Mutations in a nanobody modelled against VirK

The starting design is a 112-residue nanobody (VHH) that sits mainly against loops of the VirK protein. No experimental affinities support the comparisons here, as every structure and outcome is a computed prediction.

Target sequence: MPRLAPAALVATLFCTCALPAWASASLNTRAQVLAALKAGDDVSLSTDLSRCTPEQGTPPSQTRGGRHIDAYRITEDGTAAFSGSHFTVANDGKPIQQFMRYQLGADGSVRFTTYMYDLPGLQQRGPMLAYQCAINQGIRFHAD

Starting nanobody sequence: EVQLVESGGGLVQAGGSLRLSCVASGITLSNHAMAWYRQPPGNERDWVATIEDDKIFYADSVKGRFTVSRDNAKNTLYLQMNSLEPEDTATYYCWDFWFMIWGQGTLVTVSS

Co-folded model of the target and the binder:
């Protein structure tokens, strides 16, 4: 009497494309950035102002920086707007509030502006500085 | 405690030269990023030039005519202005990026 062999050949096809939890993935287009933000992914940016074009009346800068994007909105013209702030003490010992604004345009341009204000009256301290950047030109985005 | 004082402004004919000084007290300027700005009558302050480390940057409107230098022994930032034009008429301010302070300004008037 021939014995039926168990025909349970379980082919486990799994795609193990697990990235480390701390690895970043580059977001190289506006569509990728918006998709990550809309999905609730952790999105951060890095800034290198030496790769941006200063707006008229703004000096060039070698400043580098980065931040997490905590909140964003899409304006009626399709601009993705997000910002950050630093409440800190200036080197003269006085409290200040610094704001950074990022405006990601439909064409992948990113306008970076920064303001500093004295406290408590919020009188502007120093000039507003504005830079024309773009995705991968002065501003890079990453998903974690 | 930290103070910037500009000087060297005045009335000059077109084509002339002036040297502005910005003297700092209460700090050493040697490593600070600093700038010259100017405010034409009835207008906003416009950037003129920046010194950061060993790099100096100029606005297009002044490039080739203006020169920034720093004398660490005198704790002074200079703006040498040559080939002055009536459009250079403004109050000139120095700005320290580290302390985020302005000087009081010095008036330059260029007559045609």
């Amino acid at each position: 009497m021939p014995r039926l062999a168990p025909a349970a050949l379980v082919a486990t096809l799994f795609c193990t494309c697990a990235l480390p939890a701390w690895a970043s993935a580059s977001l190289n287009t506006r569509a990728q950035v918006l998709a990550a933000l809309k999905a609730g992914d952790d999105v951060s940016l890095s800034t290198d102002l030496s790769r941006c074009t200063p707006e008229q009346g703004t000096p060039p800068s070698q400043t580098r920086g980065g931040r997490h994007i905590d909140a964003y909105r899409i304006t009626e013209d399709g601009t993705a707007a997000f910002s950050g702030s630093h409440f800190t003490v200036a080197n003269d010992g006085k409290p200040i509030q610094q704001f950074m604004r990022y405006q990601l345009g439909a064409d992948g341009s990113v306008r970076f502006t920064t303001y500093m204000y004295d406290l408590p009256g919020l009188q502007q301290r120093g000039p507003m500085l504005a830079y024309q950047c773009a995705i991968n030109q002065g501003i890079r985005f990453h998903a974690d | 405690e930290v103070q910037l004082v500009e000087s060297g402004g005045g009335l000059v004919q077109a084509g002339g030269s002036l040297r502005l000084s910005c003297v700092a007290s209460g700090i050493t300027l040697s490593n600070h990023a600093m700038a010259w700005y100017r405010q034409p009558p009835g207008n906003e302050r416009d950037w003129v030039a920046t010194i950061e480390d060993d790099k100096i940057f100029y606005a297009d409107s002044v490039k080739g005519r203006f020169t920034v230098s720093r004398d660490n022994a005198k704790n002074t930032l200079y703006l040498q202005m040559n080939s002055l034009e009536p459009e250079d008429t403004a109050t000139y301010y120095c700005w320290d990026f580290w302390f985020m302070i302005w000087g009081q300004g010095t008036l330059v008037t260029v007559s045609s």

Numbering runs sequentially along each chain and follows no antibody scheme. The binder's framework W47 lies along the target loop from G57 to P60, and F57 in CDR2 also meets target P60. The binder's Y37, W95 and W102 gather around target P127. In CDR3, W98 and F99 meet target N91, while M100 reaches target A90, M116 and R125.

The first design combines T50I and M100L, and ranks better than the start. In CDR2, T50 only grazes target P59, whereas isoleucine rests against it, a plausible nonpolar match for a proline ring. L100 keeps methionine's contact with target M116 and its backbone hydrogen bond to R125, but gives up A90. Elsewhere, the binder's E52 and K55 engage target Q62 and V2 reaches N91, while W98 leaves N91 and F99 leaves D92. Neither mutation can be credited alone, and both are carried forward in the best design so far.

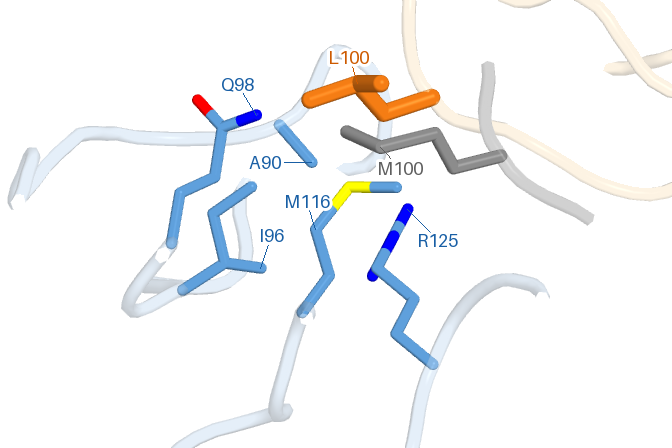
M100L is shown near target A90, I96, Q98, M116 and R125, with the old side chain gray, the new one orange and target residues blue. The close-ups each come from a single predicted structure, whose polar contacts are dashed; the text counts only contacts that most of the models share.

With A33E, the design ranks far worse than the best design so far. This CDR1 alanine has no steady target contact, and the glutamate variant cannot be placed reliably on VirK. No lost alanine contact explains the result, though there may be little room for a longer, charged side chain.

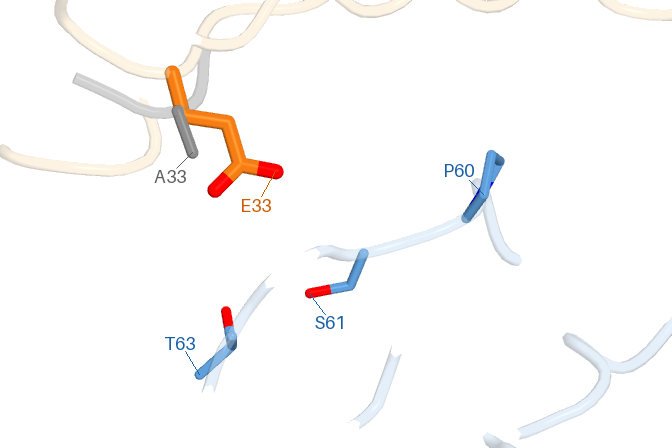
A33E is shown with target P60, S61 and T63.

F57Y is far inferior by the score. The binder's phenylalanine lies against target P60, and tyrosine leaves the complex without a dependable pose. Since the only addition is a hydroxyl, the site may be too tight or too nonpolar to accept it.

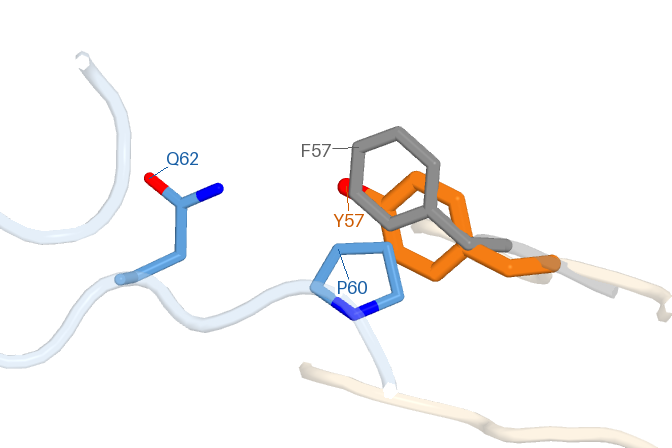
F57Y appears beside target P60 and Q62.

For W95D, predicted binding is greatly reduced. In the best design so far, this CDR3 tryptophan covers target M116, G126 and P127, and with aspartate the docking becomes uncertain. A small, charged group probably cannot replace a broad ring against this largely nonpolar patch.

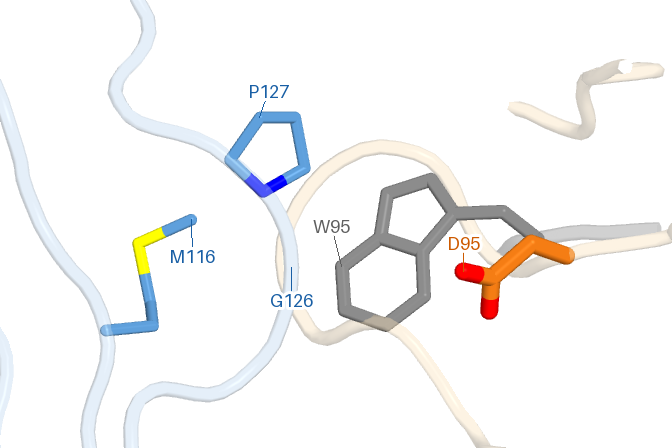
W95D is drawn with target M116, G126 and P127.

Pairing E52H with F97R gives a design that ranks far worse. The binder's E52 accepts a hydrogen bond from the backbone of target Q62, and F97 in CDR3 brushes target P59 and L129. The variant has no reliable placement. Histidine may be a poor substitute for the carboxylate, or arginine may be unwelcome near nonpolar residues, but the two effects cannot be separated.

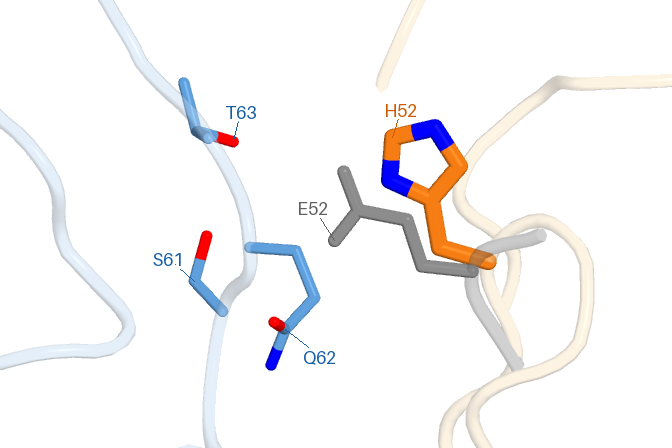
E52H is shown near target S61, Q62 and T63, with the variant laid onto the earlier design's pose.

L100F is far inferior to the best design so far. The binder's leucine touches the target strand residue M116 while its backbone bonds to R125, and phenylalanine yields no trustworthy complex. Both methionine and leucine have been accommodated here, which suggests that the space suits an aliphatic chain better than a rigid ring.

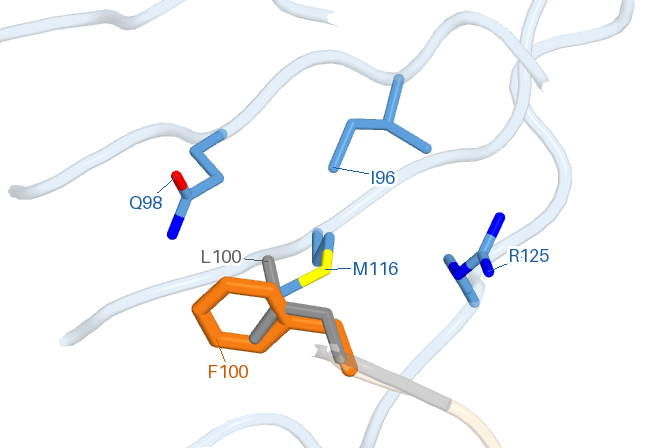
L100F is shown among target I96, Q98, M116 and R125.

When K55R and F99M are made together, predicted binding is sharply reduced. Beforehand, K55 in CDR2 leans on target Q62 and F99 on target N91; afterwards, the nanobody's position is unresolved. Both mutations are fairly conservative, and the contacts do not reveal which is responsible.

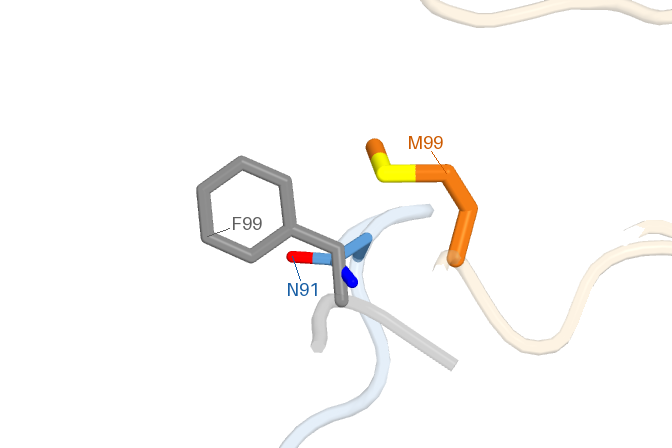
F99M is drawn next to target N91.

The E52Y design ranks worse. Tyrosine settles against target P60, giving up the glutamate's hydrogen bond to the Q62 backbone. The binder also loses the K55 contact with Q62, the V2 contact with N91 and a hydrogen bond from W102 to the R125 backbone, although W98 regains a backbone bond to N91. A ring against proline apparently does not make up for the lost polar attachment.

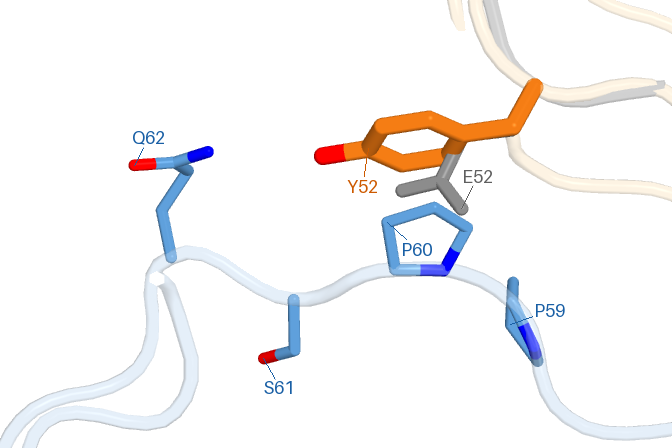
E52Y is shown with target P59, P60, S61 and Q62, with the old binder laid onto the new pose.

F97L together with L100M is far inferior by the score. The mutations replace a phenylalanine that skims target P59 and L129 and a leucine that meets M116, and no convincing pose results. Methionine occupies position 100 in the starting design, which does dock, so suspicion falls on F97L, although that mutation is not tested alone.

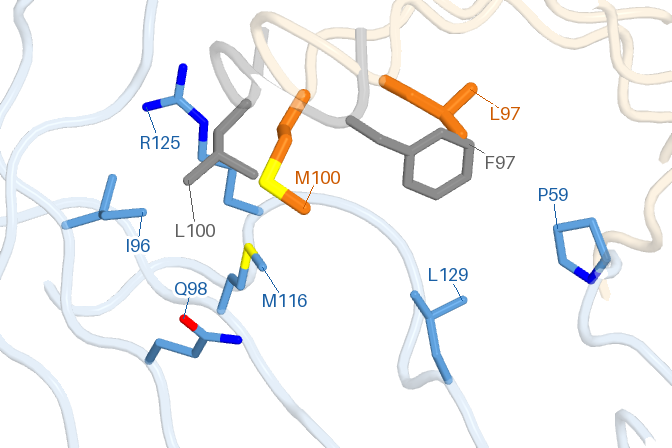
L100M and F97L appear with target P59, I96, Q98, M116, R125 and L129.

I50Y reduces predicted binding. Tyrosine touches target P59 just as isoleucine does, but contacts change elsewhere. The binder's W98 returns to target N91 and F99 forms a backbone hydrogen bond to R125, while V2 leaves N91 and W102 loses its bond to R125. The larger ring may alter how the nanobody sits, so reaching P59 is not sufficient in itself.

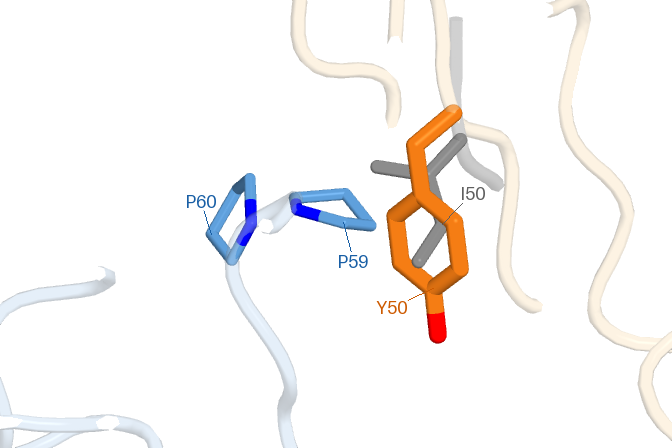
I50Y is shown beside target P59 and P60.

A design carrying I50N and F57L ranks far worse. The binder's I50 and F57 lie against target P59 and P60, respectively, and the double mutant cannot be positioned with confidence. Making one side chain polar and the other smaller could weaken the fit to the two prolines, though the share of each is unknown.

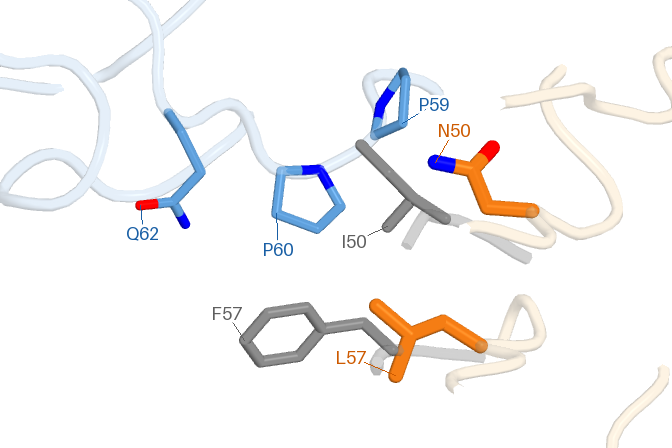
I50N and F57L are drawn with target P59, P60 and Q62.

With I101E, predicted binding falls steeply. This CDR3 isoleucine makes only glancing contact with target D92 and R125, yet glutamate leaves the docking unsettled. An acid might in principle pair with R125, but repulsion from D92 or disturbance of the CDR3 loop may matter more.

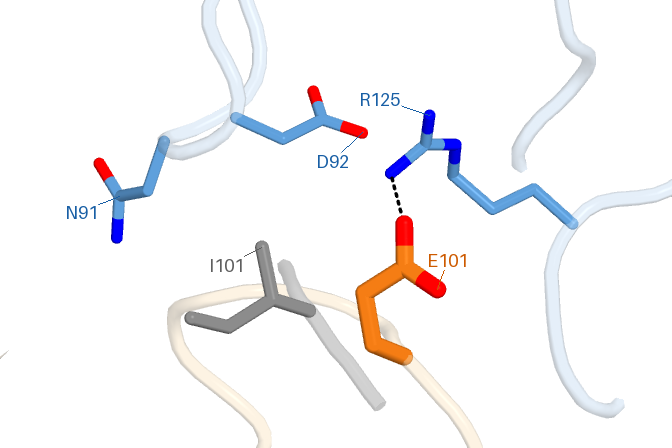
I101E is shown near target N91, D92 and R125.

F99L is superior by the score. Leucine preserves the phenylalanine's contact with target N91 and adds a hydrogen bond between the two backbones, while the binder's L100 gains contact with target I96. Removing the ring may let CDR3 settle closer to the target. The mutation is kept, and this becomes the best design so far.

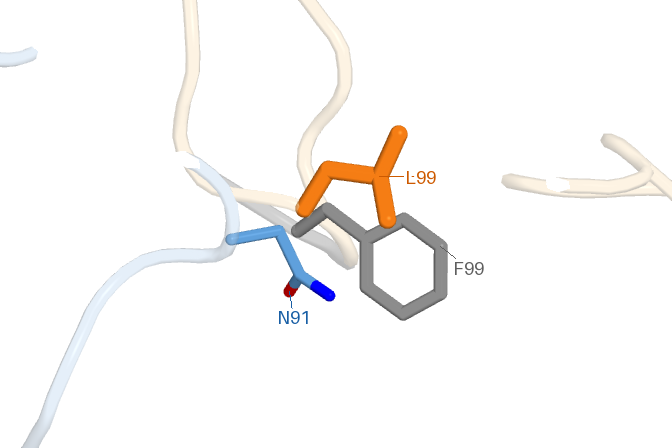
F99L appears beside target N91.

On this new background, E52W ranks far worse. Tryptophan trades the hydrogen bond to target Q62 for contact with P59 and P60, and the pose shifts. The binder's W47 comes away from target G57, T58 and P59, while A33 and F97 move against P59 and W95 meets R125. As with tyrosine, an aromatic residue at position 52 seems drawn to the prolines at the expense of a more favorable arrangement.

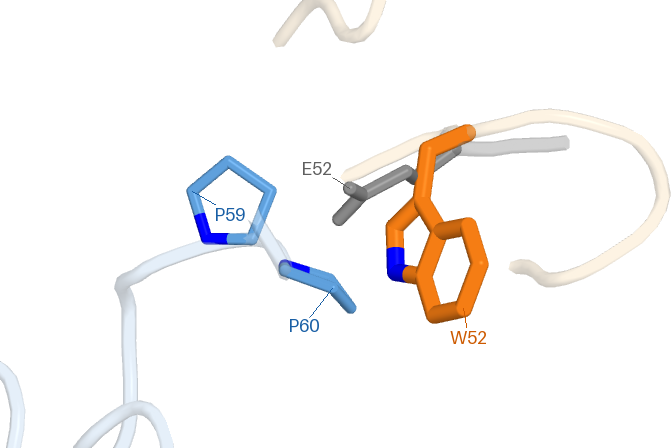
E52W is shown with target P59 and P60, with the old binder laid onto the new pose.

F57Y, now made alongside L99, is far inferior to the best design so far. Phenylalanine still rests on target P60, and tyrosine again gives no reliable complex. The change in CDR3 evidently does not make the hydroxyl acceptable in CDR2.

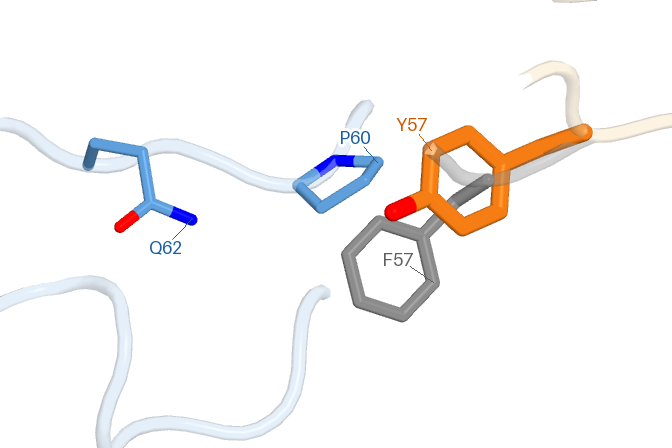
F57Y is drawn near target P60 and Q62.

I101E on the same background greatly reduces predicted binding. The binder's isoleucine now sits directly against target D92, and the glutamate variant finds no dependable placement. This is consistent with the cost of bringing two negative charges together, although it does not prove that explanation.

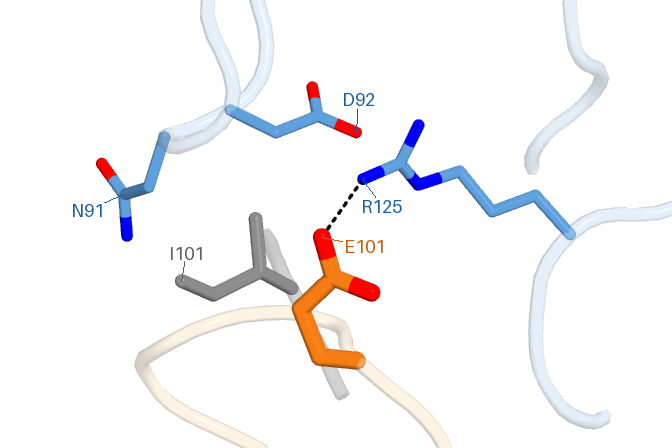
I101E appears with target N91, D92 and R125.

The L99A design ranks better. Alanine retains both the contact with target N91 and the hydrogen bond between the backbones, so the contacts do not explain the gain. The position appears to need little side chain, and a methyl group may simply be easier to fit beside the target loop. A99 is carried forward in the best design so far.

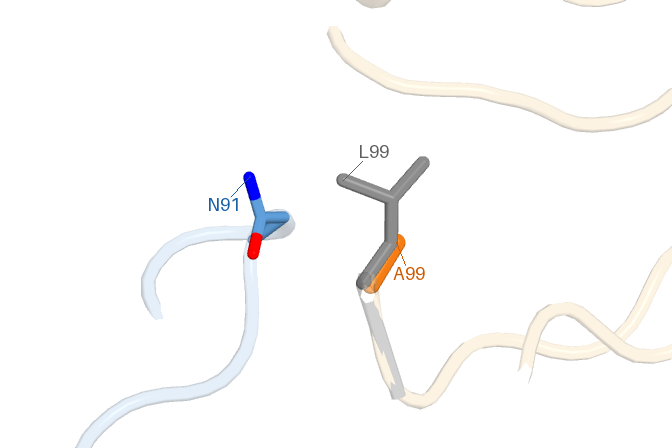
L99A is shown next to target N91.

Combining A33E with F57Y gives a design that is far inferior by the score. The binder's A33 still has no steady partner and F57 still meets target P60, while the double mutant has no well-defined pose. Each mutation ranks far worse alone in earlier designs, and pairing them brings no rescue.

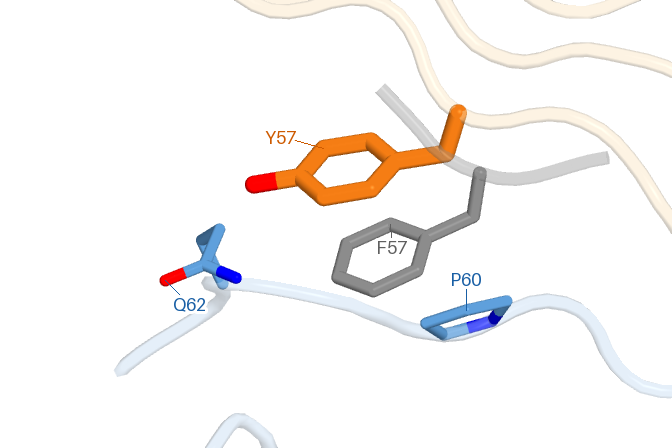
F57Y is shown with target P60 and Q62.

The best design overall is the one produced by L99A, which differs from the start by T50I, F99A and M100L. It ranks far better than the starting design, and its interface is predicted with confidence.

Final nanobody sequence: EVQLVESGGGLVQAGGSLRLSCVASGITLSNHAMAWYRQPPGNERDWVAIIEDDKIFYADSVKGRFTVSRDNAKNTLYLQMNSLEPEDTATYYCWDFWALIWGQGTLVTVSS

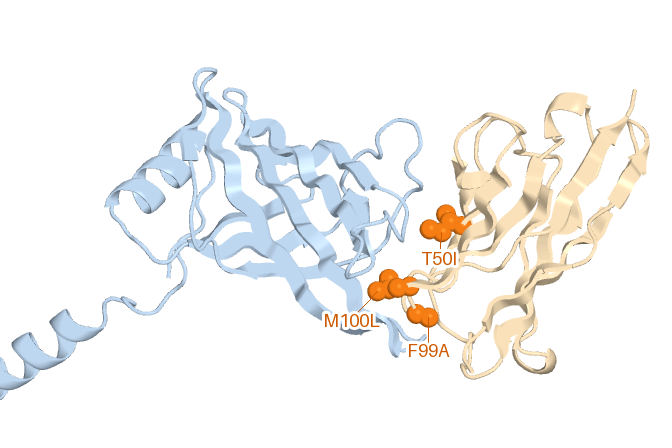
The whole final complex is shown with the target pale blue, the binder pale orange and the side chains that differ from the start as orange spheres.

Against VirK, the predictions favor nonpolar cover for the target's prolines, supported by hydrogen bonds to its loop backbones. Along the target loop from G57 to Q62, the preferred binder has W47 spanning the first residues, an aliphatic I50 on P59 and the plain aromatic ring of F57 on P60. Glutamate at binder position 52 bonds to the Q62 backbone, with K55 alongside. Around target P127, the binder supplies the aromatic Y37, W95 and W102, with W95 extending to M116 and W102 bonding to the R125 backbone. In CDR3, the predictions favor a small residue at 99 whose backbone pairs with target N91, leucine at 100 against I96 and M116, and an uncharged I101 beside D92. The binder's V2 adds contact with N91.

The predictions disfavor acidic replacements at binder positions 33, 95 and 101, aromatic rings at 50, 52 and 100, and a tyrosine hydroxyl at 57. Changes to the binder's K55 and F97 also call for caution, although they rank poorly only in combinations that leave their individual effects unknown.